# Antibody Fv mutants against a bacterial ABM domain-containing protein

Target, a bacterial ABM domain-containing protein: MSYKVVLVFDLVQGMADEELRRSQEDGSFPNLLAAQPGFREFELVKVNESKTLSIQTWETEKDWWQALETVRQQAASTAADPPRENILISRDFLGGWVKAHRAVGG

Starting Fv, numbered sequentially along each chain: VH: QVQLVQSGAEVKKPGSSVKVSCKASGYTFTFPVINWVRQAPGQGLEWMGRVFLDSGETDYAEKFKKRVTITADKSTSTAYMELSSLRSEDTAVYYCARTDLDYLDLAYWGQGTLVTVSS VL: EIVLTQSPDFQSVTPKEKVTITCSANSALGFVYWYQQKPDQSPKLWVHGDNSLASGVPSRFSGSGSGTDFTLTINSLEAEDAATYYCHHVLKGSQTFGGGTKVEIK

Folding the sequences together gives this model.
Amino acid sequence: MSYKVVLVFDLVQGMADEELRRSQEDGSFPNLLAAQPGFREFELVKVNESKTLSIQTWETEKDWWQALETVRQQAASTAADPPRENILISRDFLGGWVKAHRAVGG
Amino acid sequence: QVQLVQSGAEVKKPGSSVKVSCKASGYTFTFPVINWVRQAPGQGLEWMGRVFLDSGETDYAEKFKKRVTITADKSTSTAYMELSSLRSEDTAVYYCARTDLDYLDLAYWGQGTLVTVSS
Amino acid sequence: EIVLTQSPDFQSVTPKEKVTITCSANSALGFVYWYQQKPDQSPKLWVHGDNSLASGVPSRFSGSGSGTDFTLTINSLEAEDAATYYCHHVLKGSQTFGGGTKVEIK
């Protein structure tokens, strides 16, 4: 069994590639989450020039929530990076357990 | 809008158990995480535990883990807290509270349920 | 186990005066949350972990601090601010509250 989290980022027009670049930097929030217990994988998807997705797989729902708690505390305990232009308009997410799976070759 | 509605006040004898319900509504994207917090008269807040409403997974405070059972019924969007082997010092208002997904604080609280334990 | 110690337990303060409430942890934390509670009411979220104010909280409130020492400040006390204030911390599913600080109008 695995738990999926999908985040949808609505961004300032034209900023999807910049958001994807920021998400892949050392010390980015996604990379800090990737170091947490129960993390399996994430995929970053460009939907259009103002919208991206993060698709994450976790062992359990609790692992995901505890990872959020841990990374938030870790980020607040370190020296703040210089401020960047905010390109995020809104963020939505869905979470759920995988109930069916089909794959082609392993 | 997020709402948490709790069951009514209860009077219990020492040694018995109490089960308080918390019905959640107003969520749309992810099943909520419901926390239980109690407050004895004139005293502070004590976190007891939480349940992840979708999976039924739980976390318990060390102080309560031998006596508390927290459960979820996702079909009715209801969390339950059962405290066993009641003592007079368990007299308190019991709150449910929902963890906010963005800030991870307790942004939404039920109205509280008074449980009185008297011999 | 994280322990949060609030000080003082009680303050009686002249209107318009500054109120300072402290929350001390037994080990270094990234941040704490703050709640306001009035008699016979449920607690209300007051200050988020990033020290931003919850919706409807007046700008005379501010949160600050890092490491082991955190502060909630009311820079000019108003009558409606008379309440008990609690700090709160969450990490890896473990949660704890400070003992509370009751603020009254003198």

All structures and binding outcomes here were predicted by computation, not measured.

## Heavy-chain F52H + L104N

This mutant scored far below the starting design, which remained the template. F52 in CDR-H2 had packed against target E61, K62 and W65, and L104 in CDR-H3 against target W65, L68 and E69. The mutant could not be placed reliably on the target, perhaps because both hydrophobic neighbors of that tryptophan had become polar.

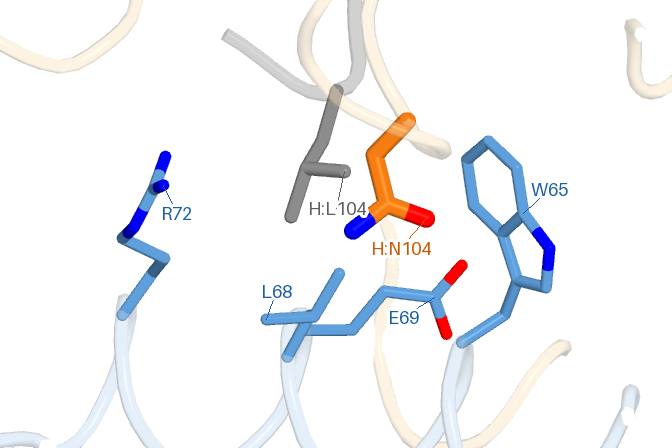
Heavy-chain L104N overlaid on the earlier pose near target W65, L68, E69 and R72, with the old side chain gray, the new one orange and target residues blue. These views use one predicted model apiece and draw its polar contacts as dashes; the text follows the consensus of the predictions, so the two can differ.

## Heavy-chain V33P + L53T

Computed binding went up, and both mutations entered the template. Proline in CDR-H1 covered target W65 as valine had, while T53 grazed target E61, where leucine had made no lasting contact. Heavy-chain D54 no longer crowded the like-charged E61 and gained packing on target W97, a rearrangement that may have helped.

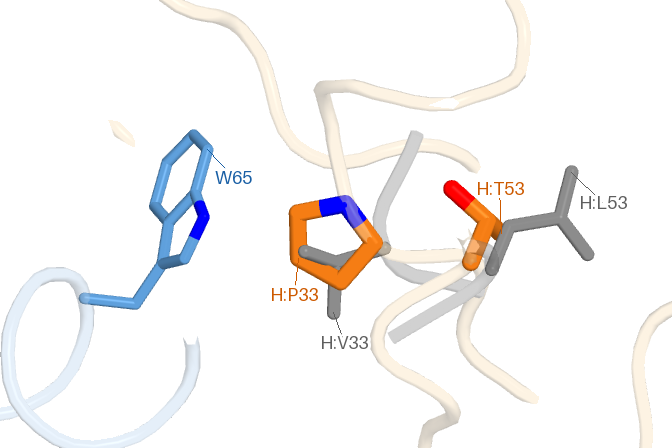
Heavy-chain V33P + L53T with target W65.

## Heavy-chain S55T + T99D

The pair was computed to be strongly unfavorable. S55 had hydrogen-bonded to target E61 through backbone and side chain, but threonine kept only the packing on target W97. In CDR-H3, D99 replaced a contact on target W65 with a negative charge near target E69. Lost bonds and repulsion could both have contributed.

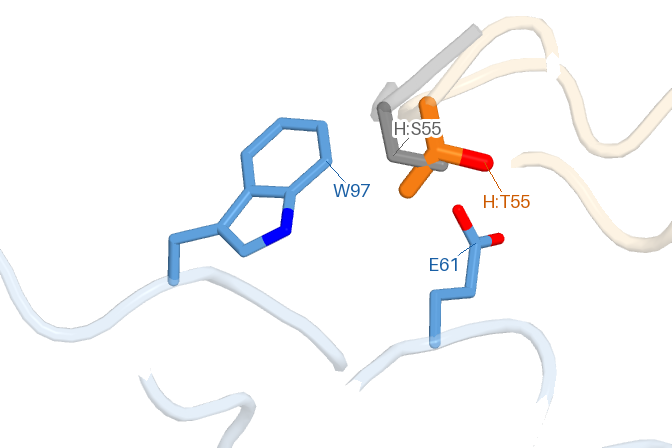
Heavy-chain S55T with target E61 and W97.

## Heavy-chain F31L + L101F + D102E

This mutant scored above the template and replaced it. L101 had packed only on target W65, whereas phenylalanine also reached L7, W64 and strand residues R91, D92 and F93. E102 preserved the salt bridge to target R91 and the backbone hydrogen bond to target R72, and added packing on R91.

In CDR-H1, L31 gave up the contacts F31 had made with target W64, W65 and F93 through G95. The new ring at 101 plausibly took over part of that hydrophobic patch, although its effect was not isolated.

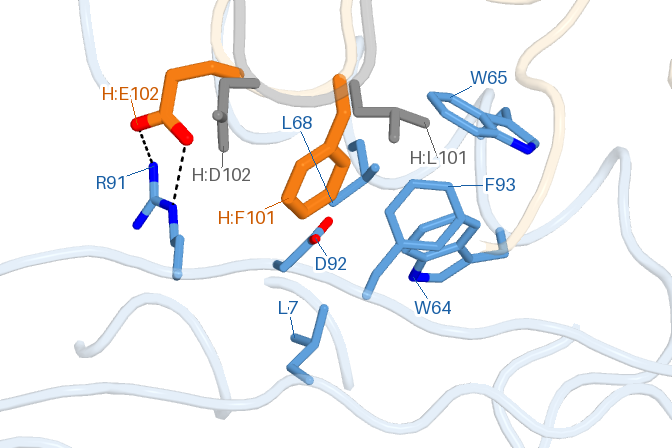
Heavy-chain L101F + D102E with target L7, W64, W65, R91 and F93.

## Heavy-chain T53D + E57R

Computed binding fell sharply. E57 had hydrogen-bonded to target T60 and the backbone of target K62, while arginine merely packed against them. D53 put a negative charge beside target E61, and heavy-chain D54 also came close to it, probably compounding the damage.

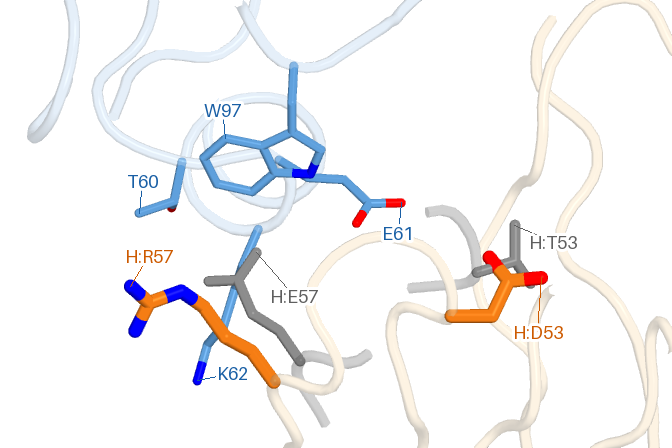
Heavy-chain T53D + E57R with target T60, E61 and K62.

## Heavy-chain T53K + E57D

These mutations scored below the template. K53 only brushed target E61, as threonine had, and formed no salt bridge. D57 retained the charge and the packing on target K62 but lost glutamate's hydrogen bonds, suggesting that reach mattered here.

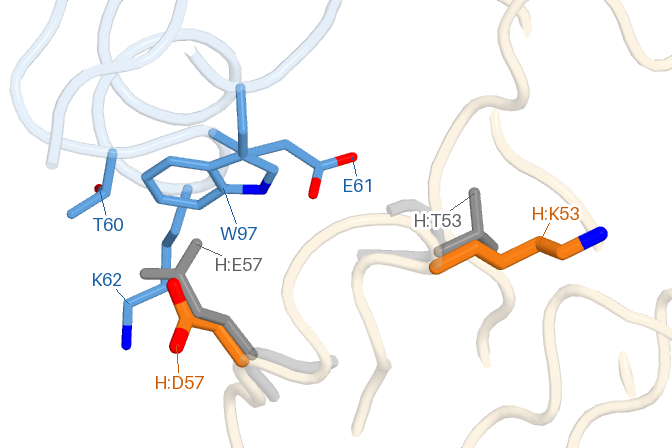
Heavy-chain T53K + E57D with target T60, E61 and K62.

## Heavy-chain F101D + light-chain V90H

The combination was computed to be unfavorable. Of the broad patch under F101, aspartate touched only target W65 and F93, nonpolar surroundings that suit a charge poorly. H90 in CDR-L3 packed on target E69 just as valine had, so the heavy-chain mutation seemed the likelier cause.

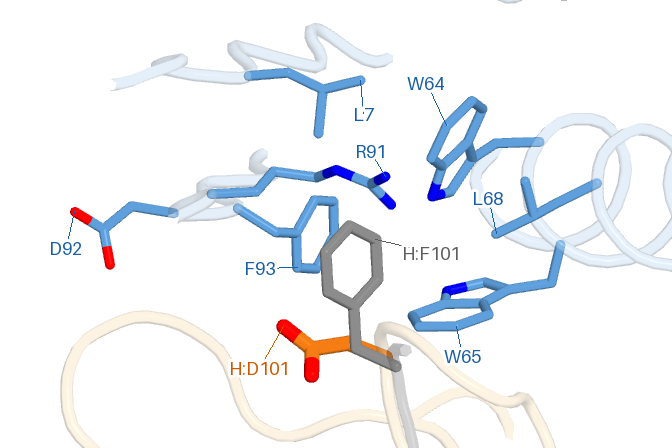
Heavy-chain F101D with target L7, W64, W65 and F93.

## Heavy-chain P33L + F52L, light-chain L91F

Computed binding went down, although each position kept its target partners: W65 for L33; E61, K62 and W65 for L52; T70 and Q73 for F91. These contacts did not explain the drop, though heavy-chain CDR-H1 also lost some hold on target D92 through L94.

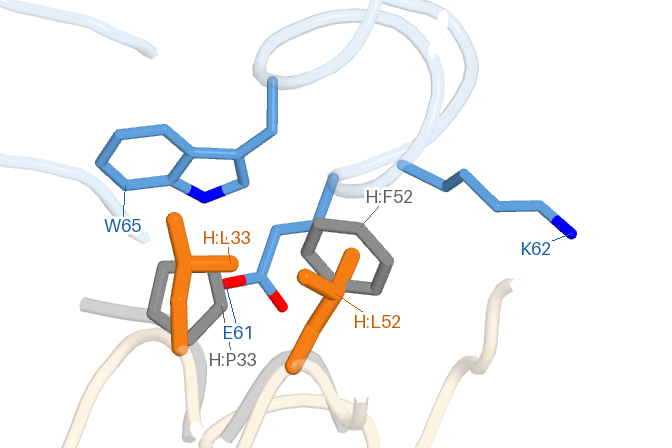
Heavy-chain P33L + F52L with target E61, K62 and W65.

## Heavy-chain F29Y + T53S + L104A

This mutant also scored below the template. L104 had lain across target W65, L68, E69 and R72, but alanine scarcely reached E69 and probably left a gap against the helix. Y29 kept target L94 but lost D92, and S53 stayed marginal to target E61.

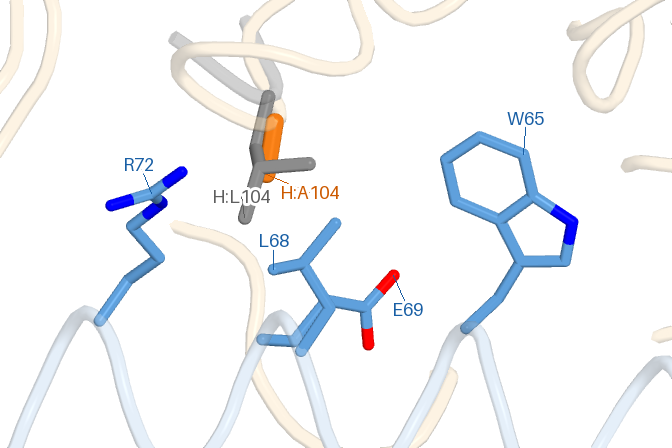
Heavy-chain L104A with target W65, L68, E69 and R72.

## Heavy-chain T28Y + L104Y

A large fall in computed binding followed. Y28 lost threonine's hydrogen bond to target D92. Y104 still met target W65, L68 and R72 but no longer E69. With the asparagine and alanine mutants, this suggested that a medium-sized aliphatic residue fitted 104 best, though none was tested alone.

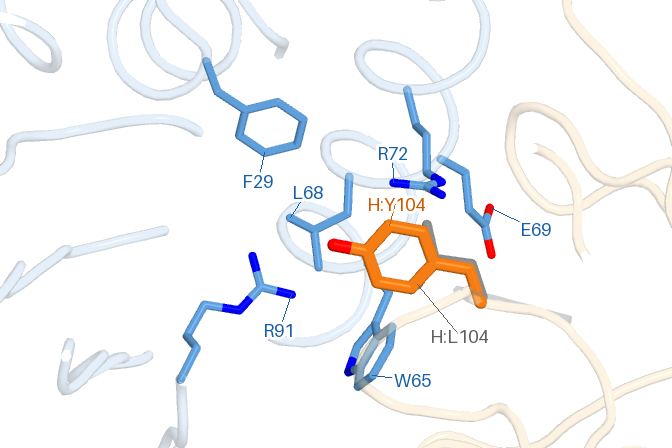
Heavy-chain L104Y with target W65, L68, E69 and R72.

## Heavy-chain E57K + light-chain F31H

The pair scored far below the template. K57 lost all of glutamate's contacts with target T60 and K62, and like arginine it may have been repelled by K62. In CDR-L1, H31 added a hydrogen bond to target Q73 and kept R72, but missed A76, which phenylalanine had covered.

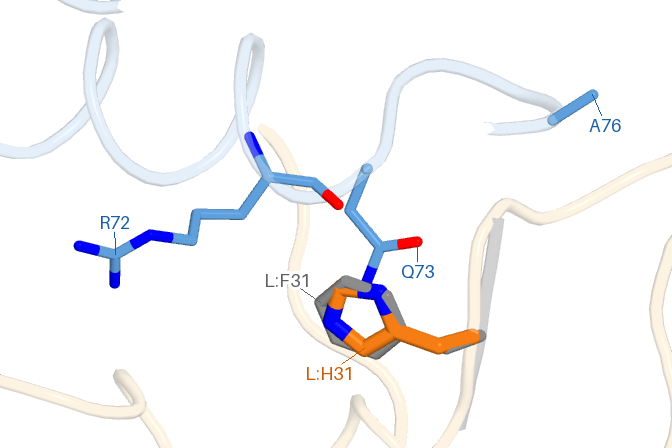
Light-chain F31H with target R72, Q73 and A76.

## Light-chain H89S + V90I

Computed binding was essentially unchanged, and the template was kept. S89 lost histidine's hydrogen bond and packing with target Q73, while I90 packed on target E69 as before. The H89 contacts therefore looked dispensable, unless isoleucine compensated.

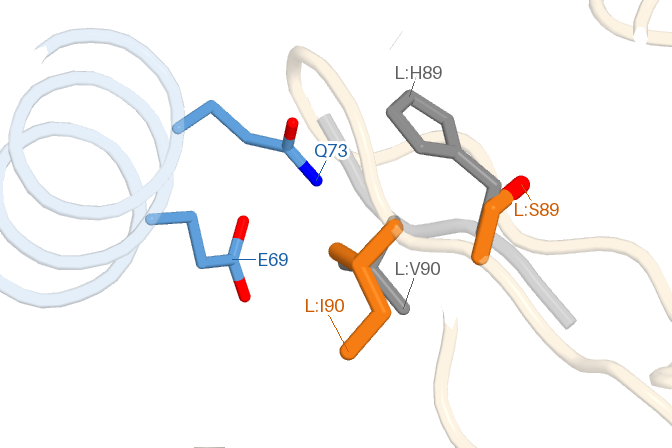
Light-chain H89S + V90I with target E69 and Q73.

## Heavy-chain P33L, light-chain F31E + K92S

The mutant was computed to be unfavorable. L33 still met target W65, and S92 made a backbone hydrogen bond to target E69, which lysine had only skimmed. E31 kept its backbone bond to target Q73 but packed only on R72, forming no salt bridge. Losing the ring's coverage of target Q73 and A76 may have hurt.

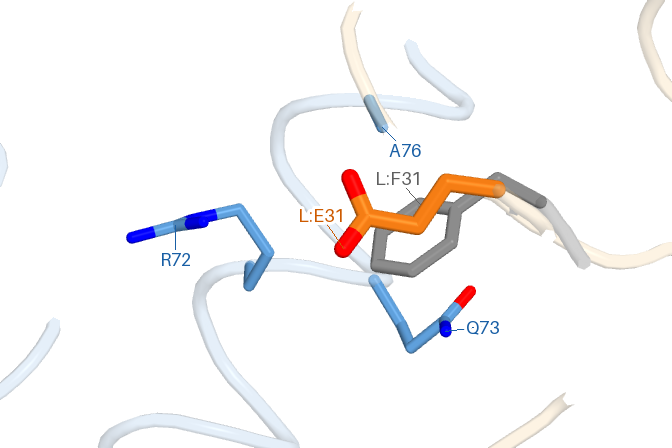
Light-chain F31E with target R72, Q73 and A76.

## Heavy-chain P33K + light-chain G93I

Computed binding went down steeply, even though K33 kept proline's contact with target W65 and gained a salt bridge to target E69. I93 lost glycine's faint contacts with target Q66 and E69. Burying a lysine or adding bulk to CDR-L3 may have outweighed the new ion pair.

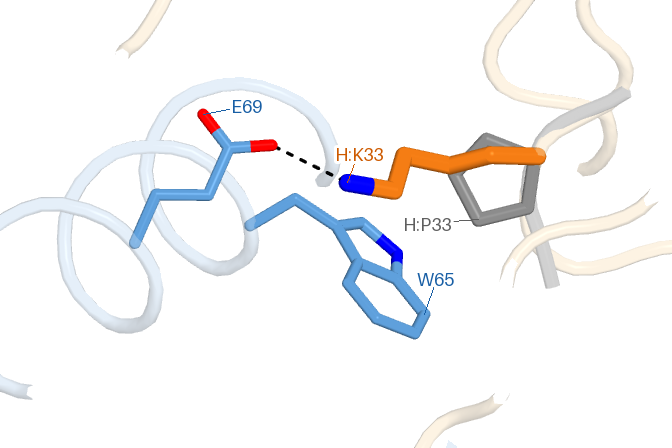
Heavy-chain P33K with target W65 and E69.

## Heavy-chain P32Y + light-chain K92R

This mutant scored above the template and became the new one. K92 had only skimmed target Q66, E69 and T70, whereas arginine, with its additional donors, hydrogen-bonded to target Q36, Q66 and T70 and packed on P37. Y32 kept target F93 but left W65. Heavy-chain L31 settled onto target F93 through G95 as residues 28 to 30 lost strand contacts. Either mutation could have driven the gain.

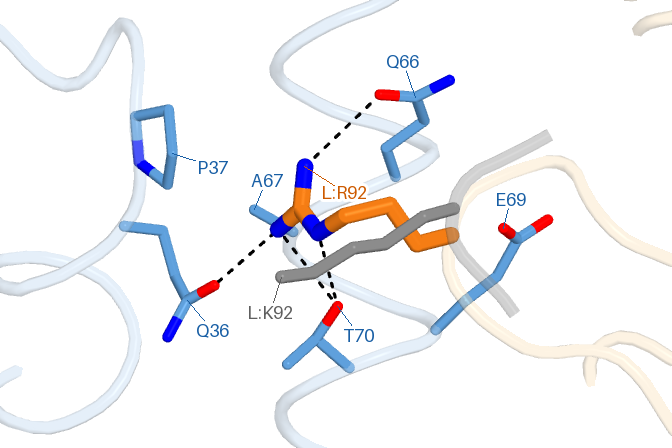
Light-chain K92R with target Q36, P37, Q66 and T70.

## Heavy-chain F52G + light-chain F31Y

Computed binding dropped. Glycine removed the ring lying on target E61, K62 and W65, leaving only a slight touch on E61. Y31 reproduced phenylalanine's contacts with target R72, Q73 and A76, pointing to position 52 as the probable cause.

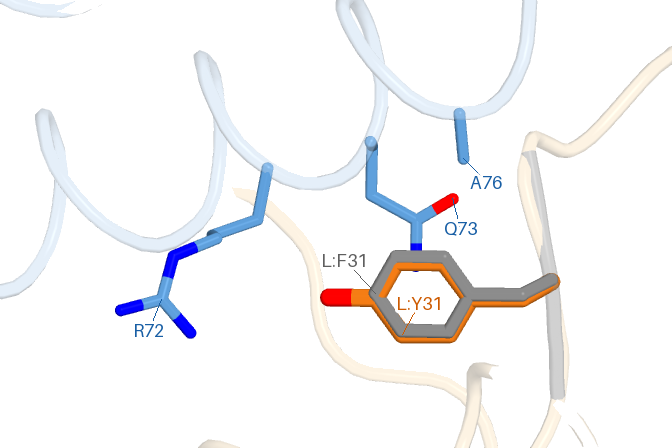
Light-chain F31Y with target R72, Q73 and A76.

## Heavy-chain F52Y, light-chain F31Y + R92K

This mutant scored about level with the template and was not adopted. Both tyrosines preserved the phenylalanine contacts, consistent with a preference for six-membered aromatic rings. K92 lost the hydrogen bonds to target Q36, Q66 and T70, so those bonds were either worth little or offset by the tyrosines.

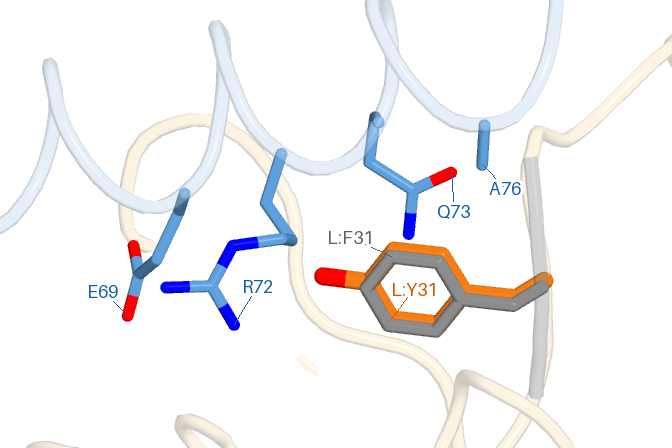
Light-chain F31Y with target E69, R72, Q73 and A76.

## Final design and target preferences

The best design carried heavy-chain F31L + P32Y + V33P + L53T + L101F + D102E and light-chain K92R. It scored far above the start, with a confidently predicted interface.

Final sequences: VH: QVQLVQSGAEVKKPGSSVKVSCKASGYTFTLYPINWVRQAPGQGLEWMGRVFTDSGETDYAEKFKKRVTITADKSTSTAYMELSSLRSEDTAVYYCARTDFEYLDLAYWGQGTLVTVSS VL: EIVLTQSPDFQSVTPKEKVTITCSANSALGFVYWYQQKPDQSPKLWVHGDNSLASGVPSRFSGSGSGTDFTLTINSLEAEDAATYYCHHVLRGSQTFGGGTKVEIK

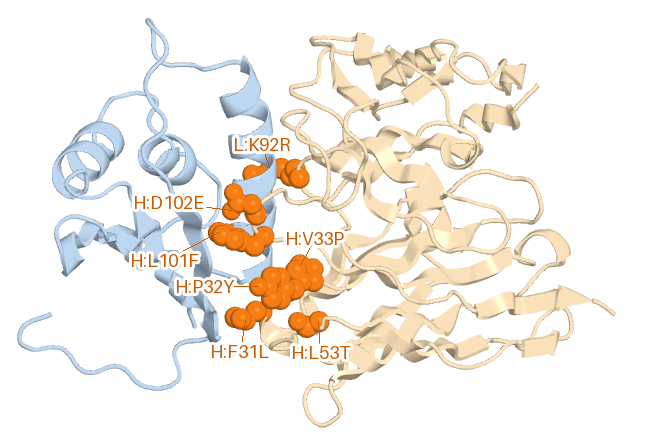
The final complex, with the target pale blue, the Fv pale orange and mutated side chains as orange spheres.

The predictions favored hydrophobic cover around target W65: heavy-chain phenylalanine or tyrosine at 52, a compact proline at 33, leucine at 104, and phenylalanine at 101 extending toward target W64 and F93. Light-chain 31 suited phenylalanine or tyrosine over target R72, Q73 and A76.

Around this core, they favored heavy-chain S55 and E57 hydrogen-bonding to target T60 through K62. Heavy-chain R50, D59 and E102 paired with target E69, K62 and R91, respectively, though R50 and D59 were never varied. Light-chain H89 and R92 appeared more replaceable.

Although mutations were always tested in combination, the predictions argued against new acids near target E61 or E69, shorter or positive residues at heavy-chain 57, charges beside target W65, and shrinking or enlarging heavy-chain L104.